The target was the putative Iroquois-class homeobox protein IRX from Ixodes scapularis.

Target sequence: KRHERTTNTLKAWLYEHRKNPYPTKGEKIMLAIITKMTLTQVSTWFANARRRLKKENKMTWEPRNK

Starting antibody Fv, with heavy (HC) and light (LC) chains each numbered sequentially: VH: QVQLVQSGAEVKKPGSSVKVSCKASGGSIIDLLISWVRQAPGQGLEWMGWIGRSTEAENYAQKFQGRVIITADESSNTAYMELNSLKSEDTAVYYCAKGSYRTYIRRGPLDFIGTGIWGQGTMVTVSS VL: DIVLTQTPLSLPVSLGDQASISCRSSQSLLHSNGNTYLHWYLQKPGQSPKLLIYKVSNRASGVPDRFSGSGSGTDFTLKISRVEAEDLGVYFCSQQYIGTPWTFGAGTKLELK

Predicted structure:
């Protein structure tokens, strides 16, 4: 249940920000608090989520580092 | 409702350290964002830093980098602020305060609304 | 760090007066998410600060409607429509965006003439 709630929170944010799916440091901190994750875990989750969407050809944004 | 109760007043000599405690009730300290603010006699408020224990994130005011250590212990449900190399200018009341926020989990971003719950304050006197 | 400048530093009033306190920021407090994290606190002698207004204009729980906040960008105002004895003390503005250092204004002492 904690894992499912964590996943839903991060997915909802990603969906609402799919045109710019790069949370700021402040946004990552607040997401980390809600999901009871570390800041590093939140950052890794978004990196993986963005990579998965690129692999599935569902990217709607420009990559930040390339 | 979360409450924050701080340790008692302390008198310290220059060059020593002080560690102020901030015990939470009505919520688990590991889930809170705890900020520390001080106020010298007759002066304004000065932010020192905050810790989010569950996030492993912290932020310190530049003025206190290298001298301040903010921690939180789950087993005692207590946050701590340790200030090293004390000077007479460090004489102040030290407050802990809990960050407040609203969450719209399905909608994404959070609405951080500031520090609404404060401890009672701890007077630290550094006598030269 | 963002500097908050309050004016006046001392505001003598009679009970029943309207009071107005200004807070000006060295840079815009409007964040890209559309929020402005500017808050007002009241500190009475011997007490901890108490949150009055959060995010410019929102009254905290239990705060009377004679308190109102307004402003945007770099200029913010706290107004008290009819000052009561319990309103006396020092008022602070503060900006508290979690991703940056937090700062406070120097305070405005609301006191009787």
């Amino acid at each position: 249940k904690r894992h499912e709630r964590t996943t839903n929170t991060l997915k909802a944010w990603l969906y609402e920000h799919r045109k710019n799916p790069y949370p700021t440091k402040g946004e990552k901190i607040m997401l980390a608090i809600i999901t009871k994750m570390t800041l590093t875990q939140v950052s890794t989750w978004f990196a993986n989520a963005r990579r998965r969407l690129k692999k599935e050809n569902k990217m709607t944004w420009e990559p930040r580092n390339k | 409702q979360v409450q924050l109760v701080q340790s008692g007043a302390e008198v310290k000599k220059p060059g020593s350290s002080v560690k102020v405690s901030c015990k939470a009730s009505g919520g688990s300290i590991i889930d809170l964002l705890i900020s520390w603010v001080r106020q010298a006699p007759g002066q304004g408020l000065e932010w020192m830093g905050w810790i989010g224990r569950s996030t492993e994130a912290e932020n310190y005011a530049q003025k206190f980098q290298g001298r301040v250590i903010i921690t939180a212990d789950e087993s005692s449900n207590t946050a701590y602020m340790e200030l090293n190399s004390l000077k007479s200018e460090d004489t102040a009341v030290y407050y802990c305060a809990k960050g407040s926020y609203r969450t719209y989990i399905r909608r994404g971003p959070l609405d951080f609304i500031g520090t609404g719950i404060w401890g009672q304050g701890t007077m630290v006197t550094v006598s030269s | 760090d963002i500097v908050l400048t309050q004016t006046p530093l001392s505001l003598p009033v009679s009970l029943g007066d309207q009071a107005s306190i200004s807070c000006r920021s060295s840079q815009s407090l409007l964040h890209s998410n559309g929020n402005t994290y500017l808050h007002w606190y009241l500190q009475k002698p011997g007490q901890s600060p108490k949150l009055l207004i959060y995010k410019v204009s929102n009254r905290a729980s239990g705060v009377p409607d004679r308190f109102s906040g307004s402003g945007s960008g770099t200029d913010f105002t706290l107004k008290i429509s009819r000052v009561e004895a319990e309103d006396l003390g020092v008022y602070f503005c503060s900006q508290q965006y979690i991703g940056t250092p937090w700062t406070f204004g120097a305070g405005t002492k609301l006191e009787l003439k």

All structures and effects on binding were computed from a model's assessment of the interface, and none was measured.

The first variant combined HC Gly108Asn and Pro109Arg in CDR-H3. Gly108 had grazed target Trp13, and Pro109 had rested against it. The pair was predicted to leave the antibody better able to bind, and this variant became the parent. Asn108 hydrogen-bonded to target Glu16, while Arg109 only brushed target Ile34. Elsewhere, LC Tyr97 gained contact with target Met30, LC Ile98 left target Gly26, and HC Asp31 lost its salt bridge to target Lys36. The new hydrogen bond may have helped, but neither replacement was tested alone.

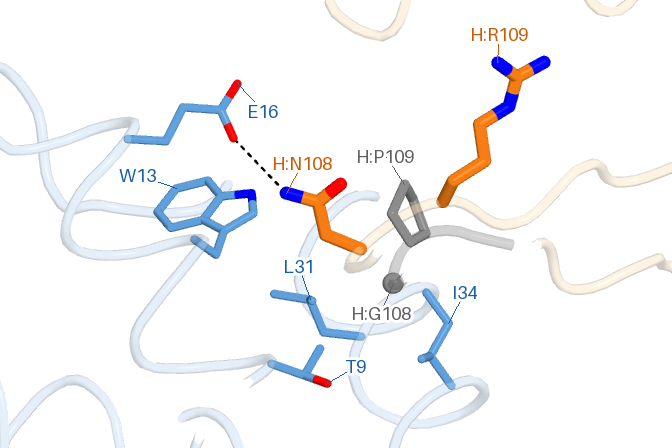
HC Gly108Asn and Pro109Arg near target Trp13, Glu16 and Ile34, with the old binder overlaid on the new pose, old side chains gray, new ones orange and target residues blue. Dashes in these pictures mark polar contacts in a single prediction; only those that persist from model to model count as bonds in the text.

HC Glu56Asp in CDR-H2 was paired with LC Tyr97Met in CDR-L3. Glu56 had lain against target Thr38, and Tyr97 against target Gly26 and Met30. In the prediction, this variant fell far short of the parent and was dropped. It could not be placed reliably on the target, so its contacts were unknown. Losing the aromatic ring from the target helix was a plausible cost, though the shorter acid could also have contributed.

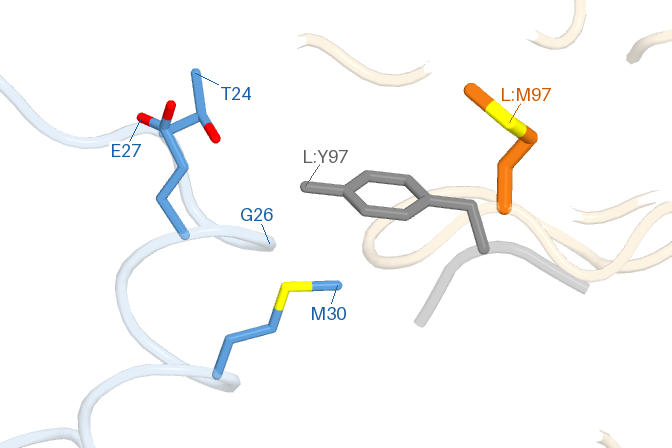
LC Tyr97Met, overlaid on the earlier design's pose, near target Thr24, Gly26, Glu27 and Met30.

HC Thr55Ile changed a CDR-H2 residue that sat against target Ala32 and Ile33 and shared a backbone hydrogen bond with target Leu39. The computed change in binding was an increase, and the replacement was carried forward. Ile55 kept all those contacts. HC Asn108 gained packing and a hydrogen bond with target Thr9, while LC Tyr97 lost target Met30. Isoleucine is branched like threonine but has no hydroxyl, which probably suited this nonpolar patch.

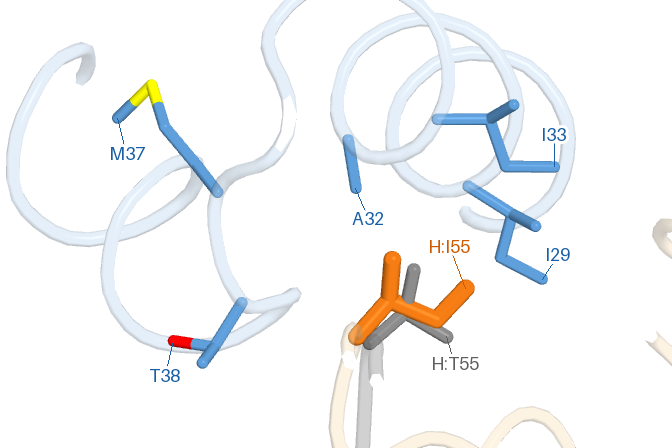
HC Thr55Ile among target Ile29, Ala32, Ile33, Met37 and Thr38.

HC Ala57Lys replaced a small CDR-H2 side chain that leaned on target Leu39. Judged against the parent, the variant's modelled hold was far looser, and Ala57 stayed. No dependable bound arrangement emerged. A long, charged side chain may have been hard to fit where a methyl group had met leucine.

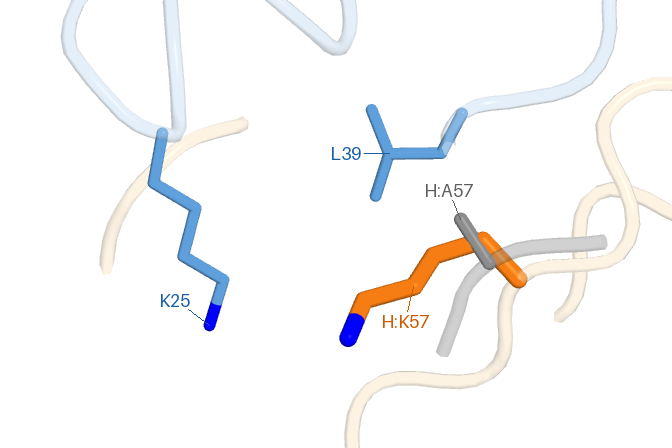
HC Ala57Lys beside target Lys25 and Leu39.

HC Gly52Lys added a side chain at a CDR-H2 position that had made no consistent target contact. On evaluation, the variant was expected to bind more strongly than the parent, and it took the parent's place. Lys52 lay against target Ile33, HC Ile55 reached target Met37, and LC Tyr97 regained target Met30, although HC Asn108 lost its hydrogen bond to target Thr9. No salt bridge appeared, so lysine's hydrocarbon stem seemed a likelier source of the gain than its charge.

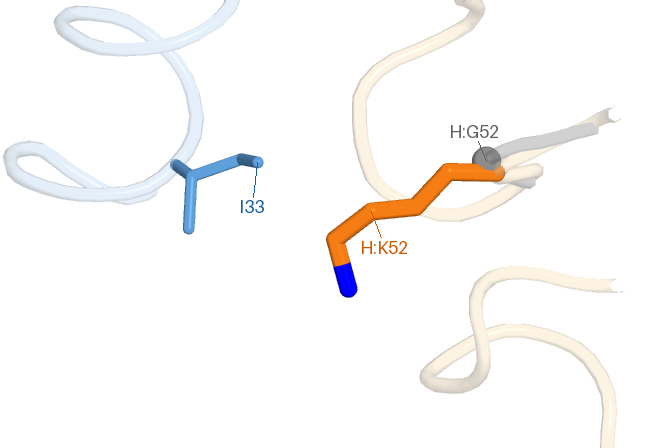
HC Gly52Lys beside target Ile33.

HC Ile55Trp was combined with LC Ile98Leu in CDR-L3. Ile55 had contacted target Ala32, Ile33 and Met37 and the backbone of Leu39, while Ile98 had covered target Ile29 and Met30. With both replacements, the antibody was predicted to bind much more loosely, and neither was kept. The model found no convincing placement. The bulky indole may have crowded its site, but the effect of leucine's different branching could not be separated out.

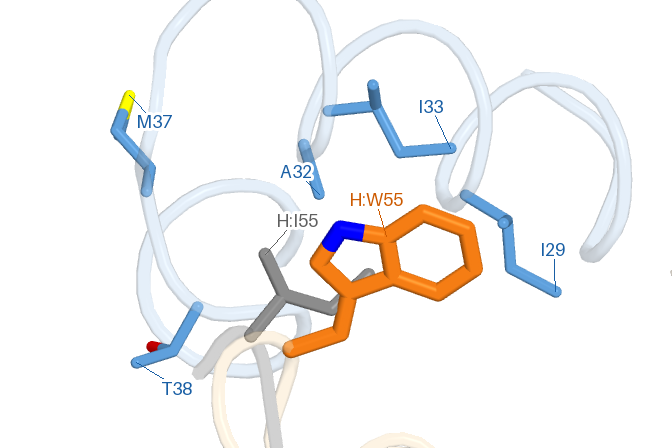
HC Ile55Trp among target Ile29, Ala32, Ile33, Met37 and Thr38.

HC Ser54Pro and Glu56Asp were made together in CDR-H2, where Ser54 had skimmed target Thr38 and Glu56 had pressed against it. The variant was predicted to be less able to bind, so the parent stood. Pro54 still skimmed that threonine, and Asp56 made only glancing contact with target Thr38 and Leu39. Shorter reach at position 56 or proline's constraint on the loop might have been responsible.

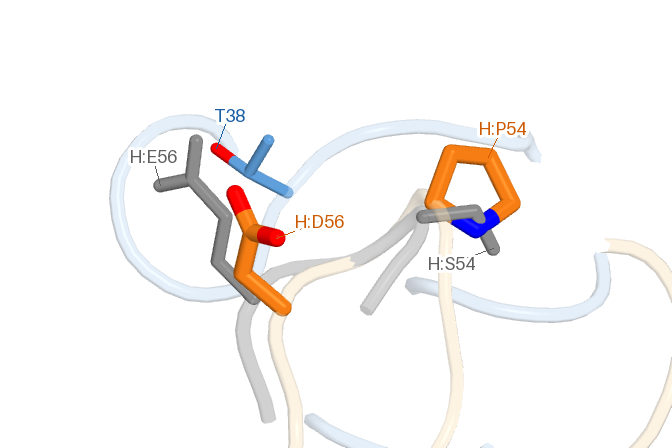
HC Ser54Pro and Glu56Asp near target Thr38.

HC Lys52Ser shortened the side chain that had lain against target Ile33. The binder with serine underperformed the parent in the calculation, and Lys52 was retained. Ser52 had no lasting target contact, HC Ile55 lost target Met37, and LC Tyr97 lost target Met30. This reversed the packing gained with lysine, suggesting that the position needed enough length to reach the helix.

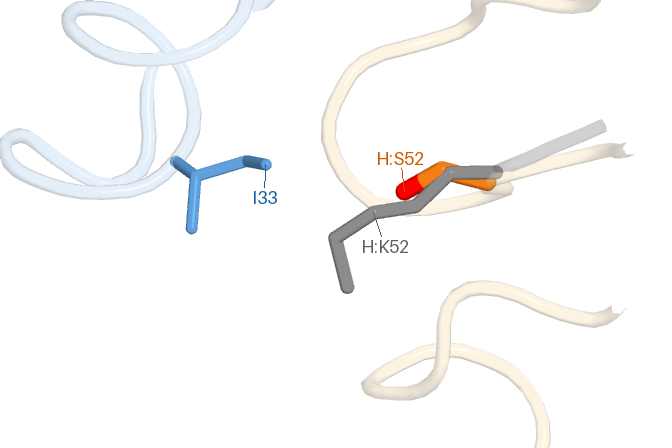
HC Lys52Ser beside target Ile33.

HC Ile55Tyr put a ring in place of the residue nestled against target Ala32, Ile33 and Met37 and backbone-bonded to target Leu39. The predicted change in binding was a large decrease, and Ile55 stayed. The variant's position on the target was too uncertain to read contacts. Together with the tryptophan variant, this single replacement suggested that the site had little room for a large aromatic group.

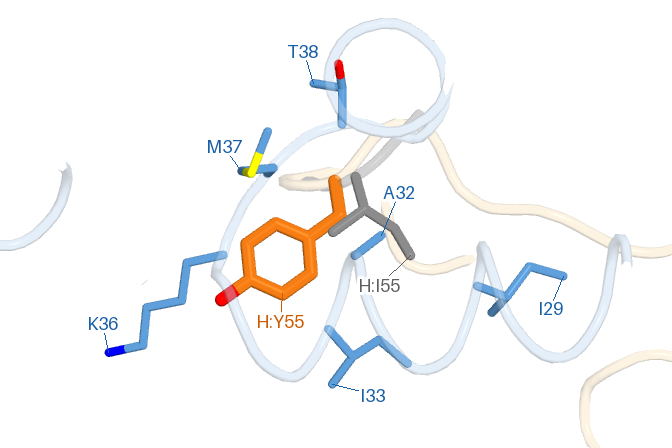
HC Ile55Tyr near target Ala32, Ile33, Lys36 and Met37.

HC Glu56Arg reversed the charge of the residue resting on target Thr38. The computed hold was neither clearly firmer nor looser than the parent's, and Glu56 was kept. Arg56 rested on the same threonine. Charge therefore seemed to matter little here, with either long side chain able to supply the contact.

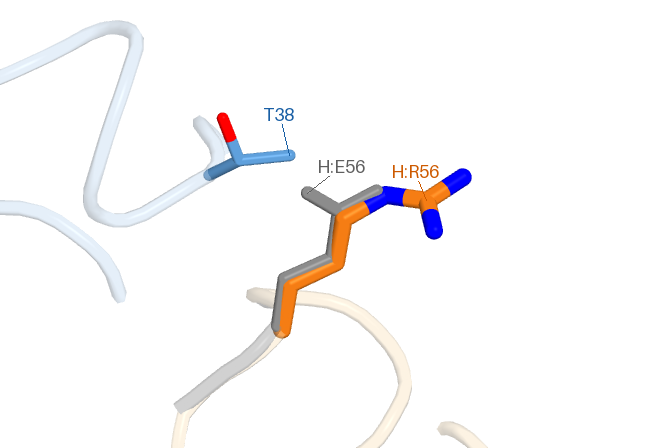
HC Glu56Arg beside target Thr38.

HC Ile105Phe enlarged a CDR-H3 residue that had lightly touched target Arg5, Thr9 and Ile34. The variant was expected to bind about as strongly as the parent and was not adopted. Phe105 settled against target Ile34, and LC Tyr37 gained contact with target Met30. The contacts did not explain why this added packing brought no benefit.

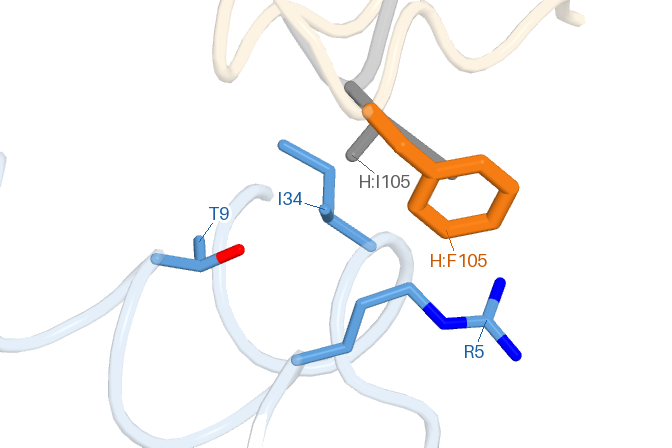
HC Ile105Phe near target Arg5, Thr9 and Ile34.

HC Thr103Leu altered a CDR-H3 residue that abutted target Ile34. With leucine there, modelled binding was much like the parent's, and Thr103 remained. Leu103 met the same isoleucine and found no new partner, so its extra nonpolar surface apparently added little.

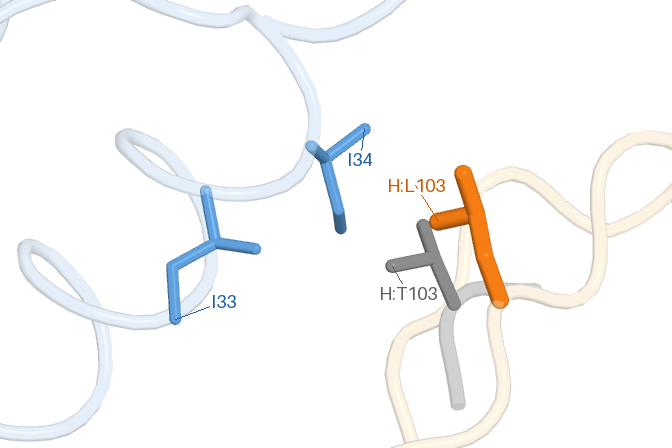
HC Thr103Leu near target Ile33 and Ile34.

HC Glu56Asn and Glu58Gln neutralized two CDR-H2 acids. Glu56 had lain on target Thr38, and Glu58 had just reached target Lys25. The variant was predicted to be about equally able to bind, and the parent was kept. Asn56 only grazed target Thr38 and Leu39, while Gln58 kept the faint lysine contact. Neither charge seemed essential, nor did close packing at position 56, which made shorter reach a weaker explanation for the earlier aspartate variants.

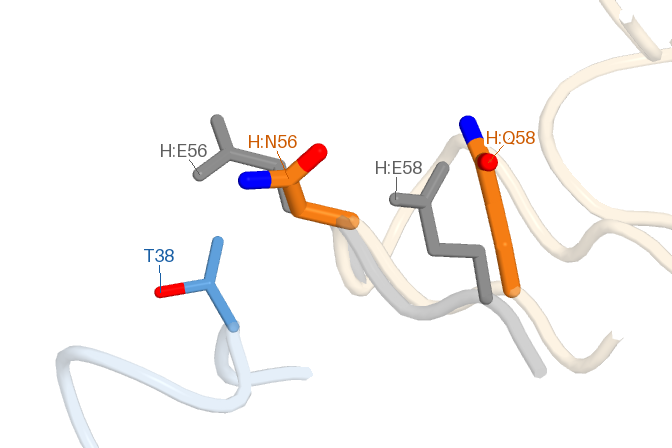
HC Glu56Asn and Glu58Gln with target Thr38.

HC Ile105Trp and Arg109Trp placed two indoles in CDR-H3. Ile105 had brushed target Arg5, Thr9 and Ile34, and Arg109 had brushed only the last of these. This binder roughly matched the parent in the prediction and was not carried forward. Trp105 leaned on target Arg5, while Trp109 scarcely reached target Ile34. Both positions probably lay at the rim of the interface, where bulk was tolerated without reward.

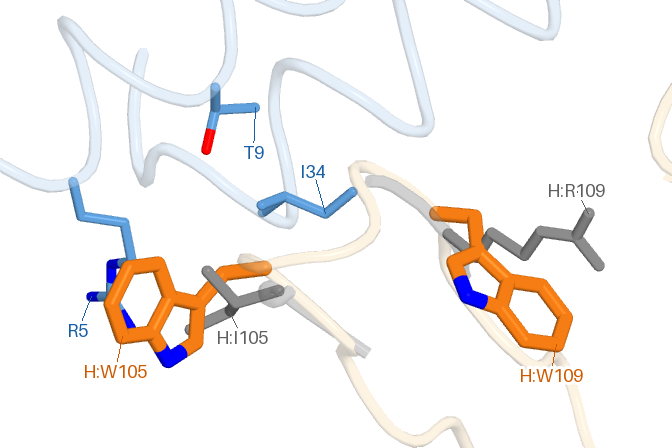
HC Ile105Trp and Arg109Trp near target Arg5, Thr9 and Ile34.

HC Arg109Leu removed the charge from a residue in marginal contact with target Ile34. The computed change in binding was negligible, and the parent stood. Leu109 made the same marginal contact. Arginine thus appeared dispensable, hinting that the first variant's gain had come from HC Asn108 or from removing the proline.

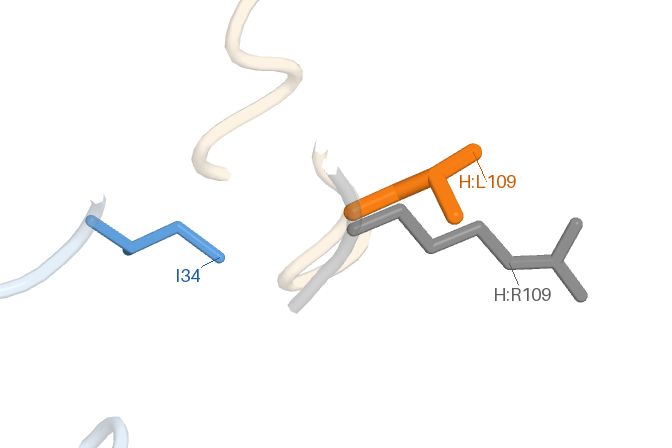
HC Arg109Leu beside target Ile34.

The best design carried HC Gly52Lys, Thr55Ile, Gly108Asn and Pro109Arg. It was predicted to bind far better than the starting antibody, and its interface was modelled with moderate confidence.

Final sequence: VH: QVQLVQSGAEVKKPGSSVKVSCKASGGSIIDLLISWVRQAPGQGLEWMGWIKRSIEAENYAQKFQGRVIITADESSNTAYMELNSLKSEDTAVYYCAKGSYRTYIRRNRLDFIGTGIWGQGTMVTVSS VL: DIVLTQTPLSLPVSLGDQASISCRSSQSLLHSNGNTYLHWYLQKPGQSPKLLIYKVSNRASGVPDRFSGSGSGTDFTLKISRVEAEDLGVYFCSQQYIGTPWTFGAGTKLELK

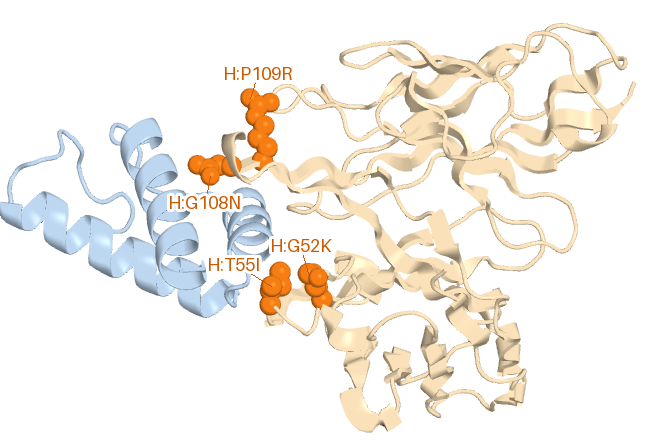
The final complex, with the target pale blue, the binder pale orange and side chains that differ from the start shown as orange spheres.

Overall, the predictions favored covering the nonpolar helical surface formed by target Ile29, Met30, Ala32, Ile33 and Ile34. HC Trp50, Tyr101, Thr103 and Leu110 and LC Tyr97 and Ile98 supplied mostly aromatic and aliphatic packing there. The clearest preferences lay in CDR-H2: a long side chain such as lysine at HC 52 to reach target Ile33, and a branched aliphatic one at HC 55, with its backbone bonded to target Leu39. The HC Asn108 and Arg109 pair was also favored, though neither was a main contact in the final model.

The predictions disfavored large aromatics at HC 55, lysine in place of the small HC Ala57, and glycine or serine at HC 52. HC Pro54, HC Asp56, LC Met97 and LC Leu98 appeared only in losing pairs, so their individual costs stayed uncertain. The changes tried at HC 58, 103 and 105, arginine or asparagine at HC 56, and leucine or tryptophan at HC 109 left predicted binding about the same.